Side-chain choices in a minibinder for thymidylate synthase

The target, bacterial thymidylate synthase: MEKLDFLSLKASDLKHLKIVVSKDQIFRDLSDETVILHLGTGLYCGLNEVGAIVWAQIKESMSIQGILDMLLKEYDVDPEQCRLDLLKLLQQLADNDLIEIVNEKDS

The starting 83-residue binder: NPNPSFFDPGSYIEDGVYDKEKDVYHVTVRQGDRLVTRTVKASDFEAVAEEARDNEYGRLELALFKRAKEEGKPIDFLNVLNQ

Predicted complex (target, then binder):
């Protein structure tokens, strides 16, 4: 599933959609940031501190709602703005082929 | 000094130049329609390609890092196959 529009997802979708890292990448944590090499394109991408934290949760195969819940627990931020920022980040990762979507209803 | 995201996933590292005095790469990162310069420790940057040495891009990147250190040539990360 390559072209999901994350910003249009409904609340029920957030519970059912899981994010997994693409198999075709290598990453390294640089203290509080992450650099990612895409093995299919040879391009380098990076994640800031919050992005690196989200990336770590994606490696645990979390649902989108699960990632959002963790962020709201760890940060004192507006829940709606946090949701939008998370979905924008996930959109960017998907657009760069760094993550994949797994729909639990398809099992 | 505000520190905007250097590693925003919508931001690709486009090119780099090795600085032997500091043992770093000065890289250009595209953030949308803007270009931003950042500094990355050579050991950190090369370690990603070293881990990927079984992959064609990993091997190409390692060769480009070596060439940048030995010859002072810039690296074009967007066009690795044609270097």
């Amino acid at each position: 599933m390559e072209k999901l529009d994350f910003l249009s997802l409904k609340a029920s979708d957030l519970k059912h959609l899981k994010i997994v890292v693409s198999k075709d990448q290598i990453f390294r944590d640089l203290s509080d940031e992450t650099v990612i090499l895409h093995l299919g394109t040879g391009l380098y991408c990076g994640l800031n501190e919050v992005g690196a934290i989200v990336w770590a949760q994606i490696k645990e195969s979390m649902s989108i709602q699960g990632i959002l819940d963790m962020l709201l627990k760890e940060y004192d931020v507006d829940p709606e703005q946090c949701r939008l920022d998370l979905l924008k980040l996930l959109q960017q990762l998907a657009d760069n082929d760094l993550i994949e979507i797994v729909n639990e209803k398809d099992s | 000094n505000p520190n905007p995201s250097f590693f925003d996933p919508g931001s690709y590292i486009e090119d780099g130049v090795y600085d032997k005095e500091k043992d770093v790469y000065h890289v250009t990162v595209r953030q949308g329609d803007r270009l931003v310069t950042r500094t990355v420790k050579a050991s950190d940057f090369e370690a990603v390609a070293e881990e990927a040495r079984d992959n064609e891009y990993g091997r190409l990147e390692l060769a480009l890092f070596k060439r940048a250190k030995e010859e002072g040539k810039p690296i074009d990360f967007l066009n690795v196959l044609n270097q």

The target site includes a largely hydrophobic strand surface (Ile26, Val35, Leu37 and Tyr44 to Leu47), charged Arg28 and Glu33, a loop at Leu39 to Thr41, and a helix bearing Gln92, Leu93 and Asn96. All structures and effects on binding are computed, not measured.

Each candidate makes substitutions in the parent sequence, the best binder so far, and is compared with it. Only improvements carry forward.

Problem: Is complex formation favoured or disfavoured by Glu61Tyr?

Solution: Favoured, by prediction, so Tyr61 is kept. In the binder's second helix, glutamate touches target Tyr44. Tyrosine also reaches target Leu37 and Gly42, hydrogen bonding to the Gly42 backbone, and the binder shifts position. An aromatic ring probably suits this hydrophobic patch better than a charge.

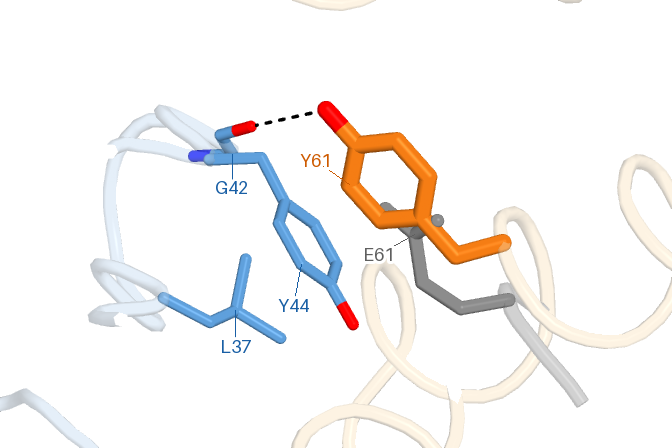
Glu61Tyr beside target Leu37, Gly42 and Tyr44, with the old side chain gray, the new one orange and target residues blue. Each close-up shows one of several predicted models, with close polar atoms joined by dashes; the text counts only contacts that most of the models share.

Problem: If Gly10Met + Ser11Phe were made, would binding suffer?

Solution: No, predicted binding improves greatly, and both are kept. These first-strand positions previously lack steady contacts. As the binder resettles, Met10 meets target Cys45, Leu47, Gln92, Leu93 and Asn96, while Phe11 meets target Glu33, Gly46 and Leu47. Backbone hydrogen bonds join binder Phe11 and Pro9 to target Gly46 and Asn48, respectively. Burial and strand pairing plausibly both help, but neither substitution can be credited alone.

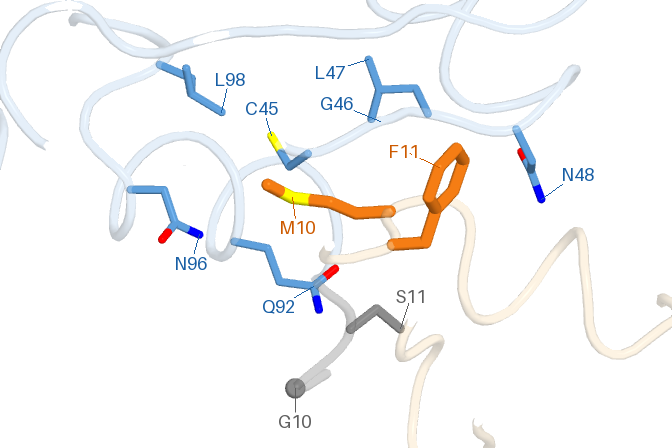
Gly10Met + Ser11Phe near target Cys45 to Asn48, Gln92 and Asn96, with the old binder overlaid on the new pose.

Problem: Is Ala52Leu a gain-of-affinity substitution?

Solution: No, it sharply reduces predicted affinity. Alanine in the binder's first helix only grazes target Ile26, Leu37 and Leu39, whereas leucine presses against them. The space is probably too tight for the extra bulk.

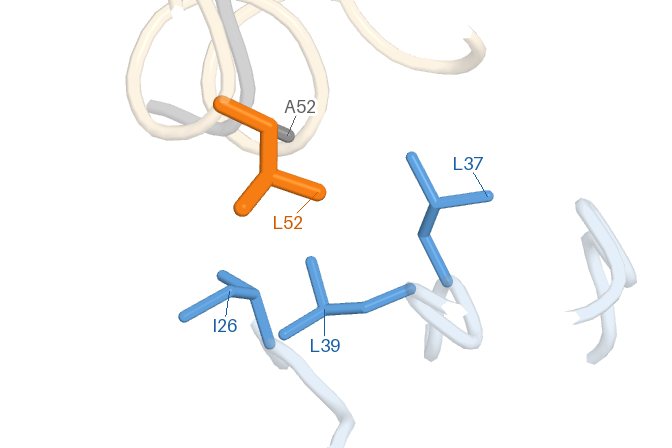
Ala52Leu beside target Ile26, Leu37 and Leu39.

Problem: Would Tyr12Met be a gain or a loss for binding?

Solution: Neither, as modelled. This first-strand position trades a hydrogen bond to target Asn96 for packing against target Leu43 and Cys45, apparently an even exchange.

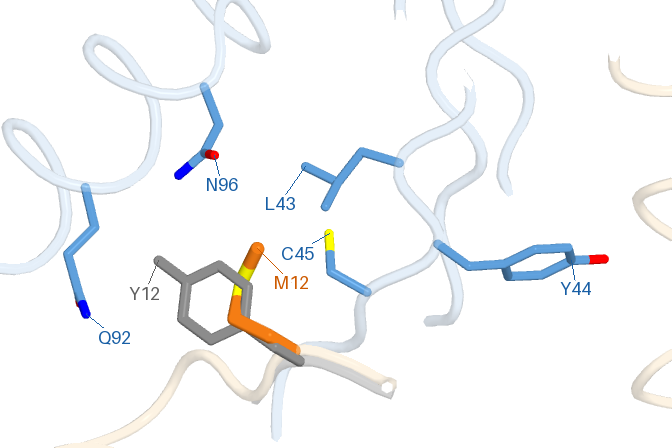
Tyr12Met near target Leu43, Cys45 and Asn96.

Problem: Does Ile13Phe favour or disfavour complex formation?

Solution: Formation is predicted to be favoured, and Phe13 joins the parent sequence. This strand residue keeps its backbone hydrogen bond with target Tyr44 and its packing against Tyr44 and Cys45. The ring also reaches target Val35, which may fill the hydrophobic surface better.

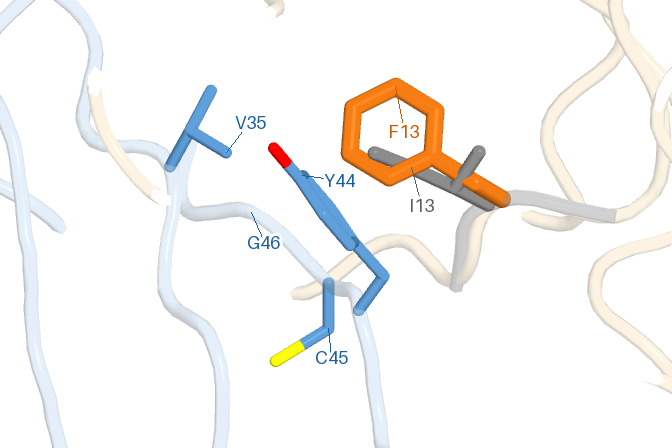
Ile13Phe among target Val35, Tyr44 and Cys45.

Problem: Would binding suffer with Met10Arg + Tyr61Phe?

Solution: Yes, predicted binding suffers badly. Arg10 retains target Gln92 but loses Cys45, Leu47 and Leu93. Phe61, lacking a hydroxyl, loses the hydrogen bond to target Gly42, and binder Pro9 loses its bond to target Asn48. The charge at a nonpolar patch, the missing hydroxyl or both could be responsible.

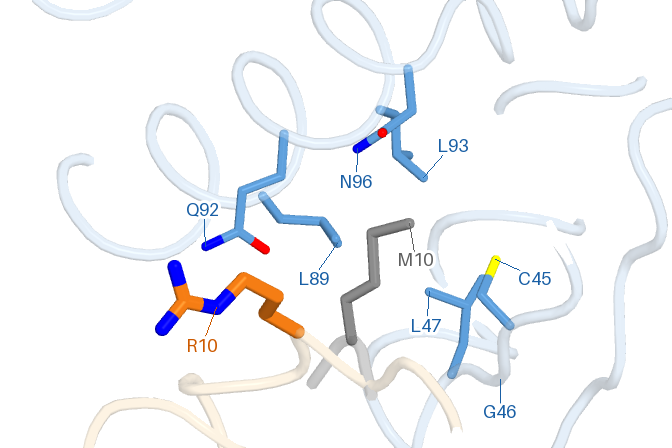
Met10Arg near target Cys45, Leu47, Gln92 and Leu93.

Problem: Does Val48Ile bring a gain in affinity?

Solution: No, computed affinity is about unchanged. Valine in the binder's first helix already covers target Ile26, Arg28, Val35 and Leu37. Isoleucine adds target Tyr44, while binder Phe11 slips from target Asn48, with no evident net benefit.

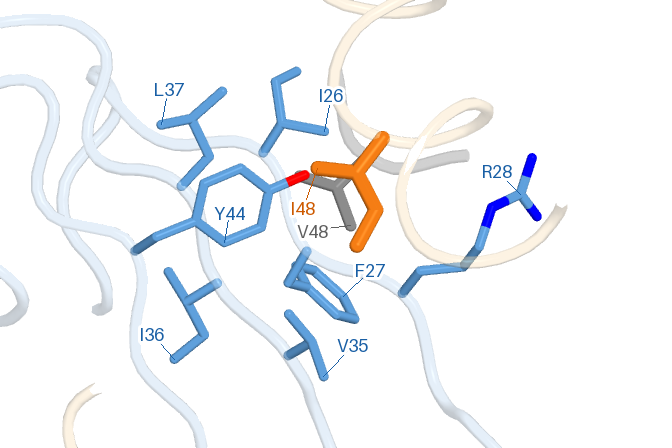
Val48Ile among target Ile26, Arg28, Val35, Leu37 and Tyr44.

Problem: Would Pro9Asn + Met10Val be a gain or a loss for binding?

Solution: A predicted loss. Binder loop residue 9 keeps its backbone bond to target Asn48 but exchanges packing against target Leu89 for a hydrogen bond to Gly51. Val10 touches target Leu47 and Gln92 but misses Cys45 and Leu93. These contacts do not settle which substitution is costly.

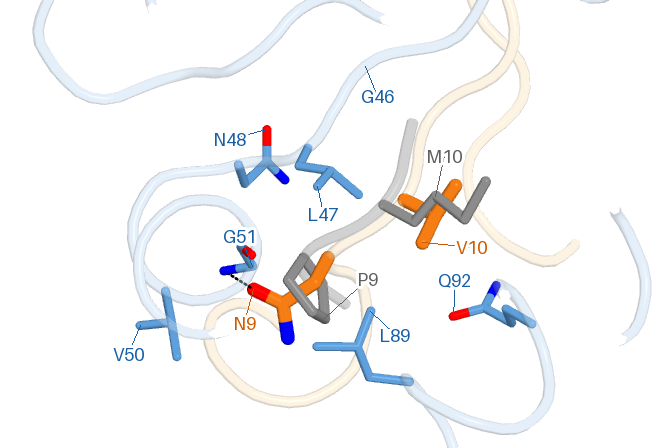
Pro9Asn + Met10Val near target Leu47, Asn48, Gly51, Leu89 and Gln92.

Problem: Is complex formation favoured or disfavoured by Val48Phe + Glu51Asn?

Solution: Disfavoured, in the calculation. On the binder's first helix, Phe48 adds contact with target Phe27, Ile36 and Tyr44, but Asn51 gives up glutamate's salt bridge to target Arg28 and most contact with Ile26. Lost charge pairing or crowding by the ring could explain this.

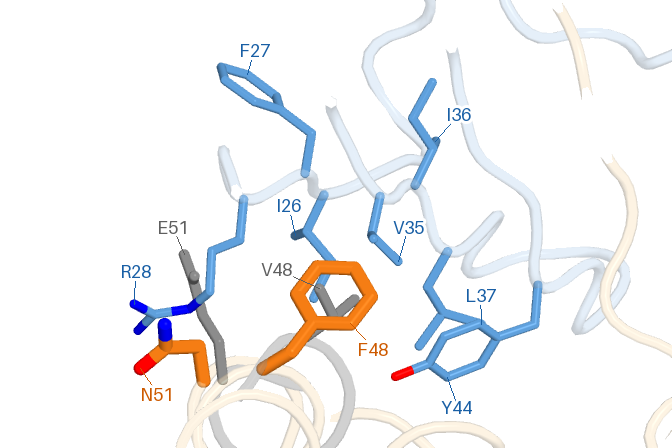
Val48Phe + Glu51Asn beside target Ile26, Phe27, Arg28 and Tyr44.

Problem: If Phe6Leu were made, would binding suffer?

Solution: No, it is expected to hold steady. Phenylalanine in this binder loop rests against target Val50, while leucine finds no lasting partner, so that contact seems dispensable.

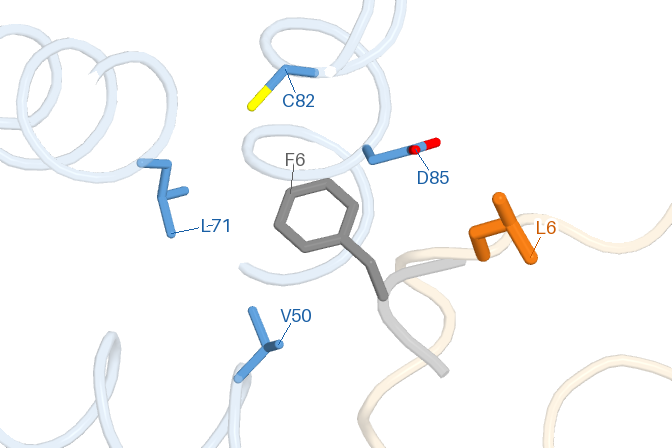
Phe6Leu with target Val50, Leu71, Cys82 and Asp85.

Problem: Is Met10Ile a gain-of-affinity substitution?

Solution: No, predicted affinity stays similar. Isoleucine keeps target Leu47 and Gln92 but loses Cys45 and Leu93, while binder Tyr12 picks up target Cys45. Val10 has the same partners, so shorter reach alone probably does not explain the loss with Pro9Asn + Met10Val.

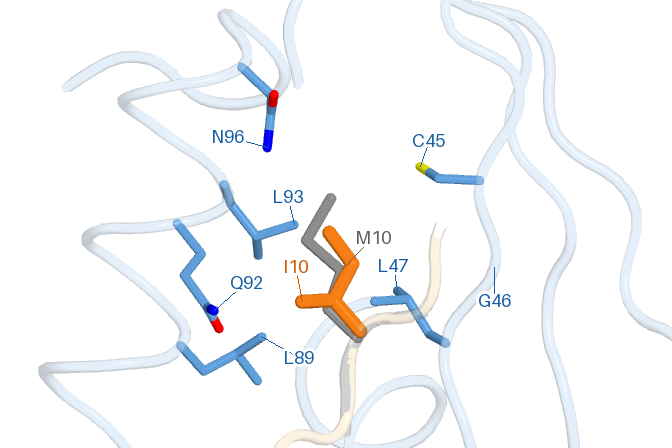
Met10Ile near target Cys45, Leu47, Gln92 and Leu93.

Problem: Would binding gain or lose from Phe77Val?

Solution: Neither, by prediction. This binder loop residue largely withdraws from target Tyr44. New contacts may compensate, as binder Tyr57 meets target Leu39 and binder Leu81 meets target Gly42 and Leu43.

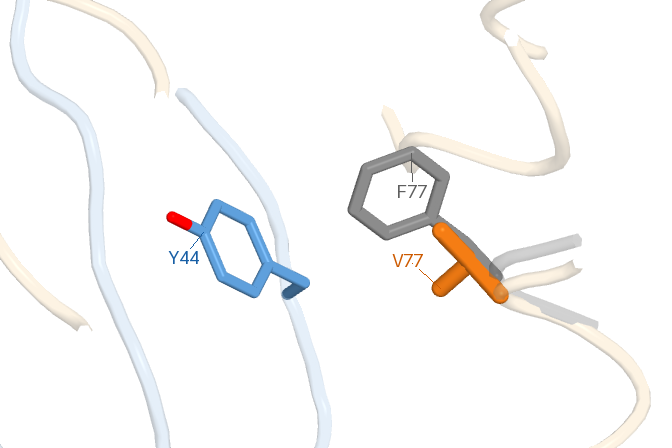
Phe77Val beside target Tyr44.

Problem: Does Tyr12Ile + Val40Tyr favour or disfavour complex formation?

Solution: The prediction favours it, and both are kept. Ile12 loses the hydrogen bond to target Asn96 and only skims the surface. In the binder's third strand, where valine just brushes target Leu30, Tyr40 lies against it and hydrogen bonds to target Glu33. That is a plausible source of the gain, though neither substitution is tested alone.

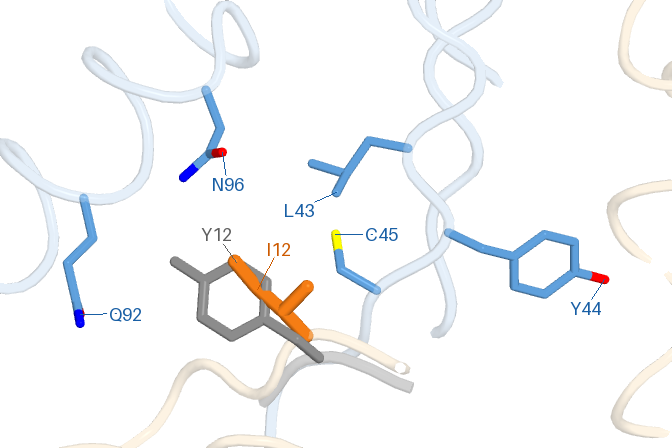
Tyr12Ile near target Leu43, Tyr44, Cys45 and Asn96.

Problem: Would binding suffer with Asn1Trp + Phe13Val?

Solution: No, modelled binding holds steady. Val13 keeps its backbone bond to target Tyr44 but loses Val35 and Cys45. At the binder's previously unengaged terminus, Trp1 reaches target Val50 and Tyr75, so the effects may cancel.

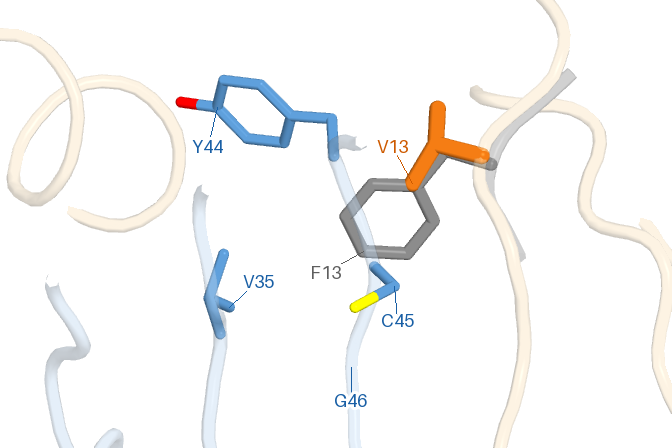
Phe13Val among target Val35, Tyr44 and Cys45.

Problem: Does Ala47Lys + Tyr57Phe raise affinity?

Solution: No, predicted affinity is essentially unchanged. Both binder helix positions keep their partners: target Arg28 for residue 47, and target Leu39 to Gly42 for residue 57. The Tyr57 hydroxyl appears unnecessary for this packing.

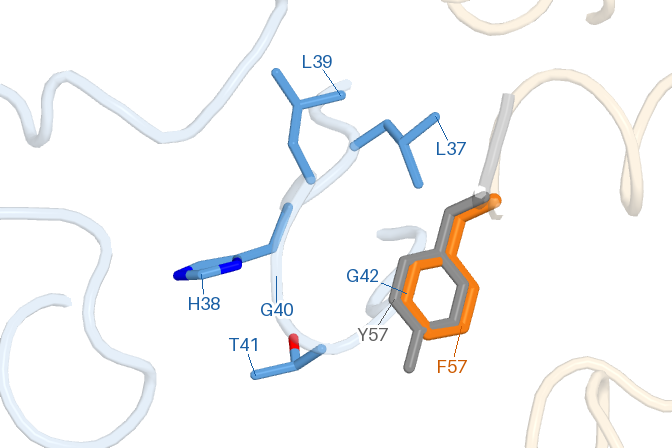
Tyr57Phe beside target Leu39, Gly40, Thr41 and Gly42.

Problem: With Ile12 and Tyr40 now in the parent sequence, would Val48Ile be a gain or a loss for binding?

Solution: Neither one, as computed. Isoleucine gains target Val35 and Ile36 but loses Arg28. Either branched side chain seems to fit.

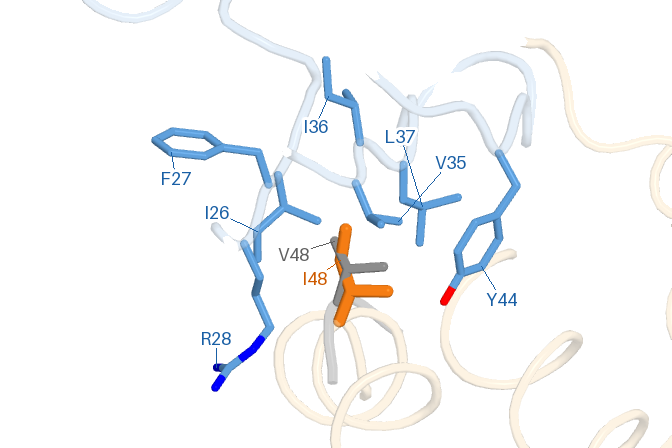
Val48Ile among target Ile26, Arg28, Val35, Ile36 and Leu37.

The best design overall carries Gly10Met + Ser11Phe + Tyr12Ile + Ile13Phe + Val40Tyr + Glu61Tyr. It is predicted to bind far better than the start, with a confidently modelled interface.

Its sequence: NPNPSFFDPMFIFEDGVYDKEKDVYHVTVRQGDRLVTRTYKASDFEAVAEEARDNEYGRLYLALFKRAKEEGKPIDFLNVLNQ

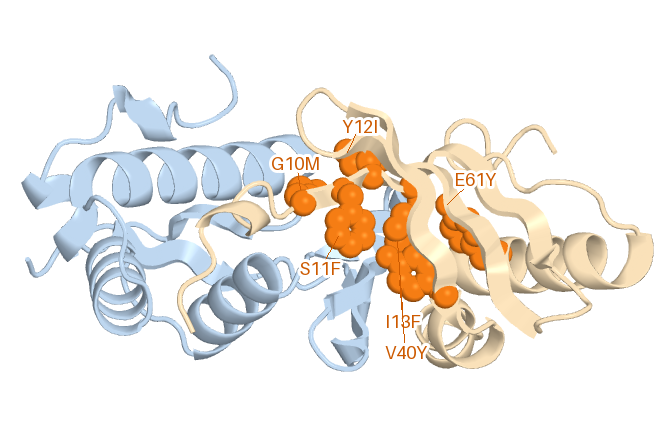
The final complex, with the target pale blue, the binder pale orange and side chains that differ from the start as orange spheres.

For this target, the predictions favour a binder whose backbone at positions 9, 11 and 13 pairs with target Asn48, Gly46 and Tyr44. That stretch does well with methionine or isoleucine at 10 and phenylalanine at 11 and 13. Tyrosine at binder position 61 combines packing with a hydrogen bond, as does Tyr40, favoured together with Ile12. The binder's helices are well served by valine or isoleucine at 48, glutamate at 51 facing target Arg28, a small residue at 52 and an aromatic ring at 57. Binder positions 6, 12 and 77 appear more tolerant.

The predictions argue against bulk at binder position 52. From paired substitutions only, they also caution against Arg10 with Phe61, Asn9 with Val10, and Phe48 with Asn51. Touching more of the target is not enough by itself: side chains seem to help where their size and polarity match the surface.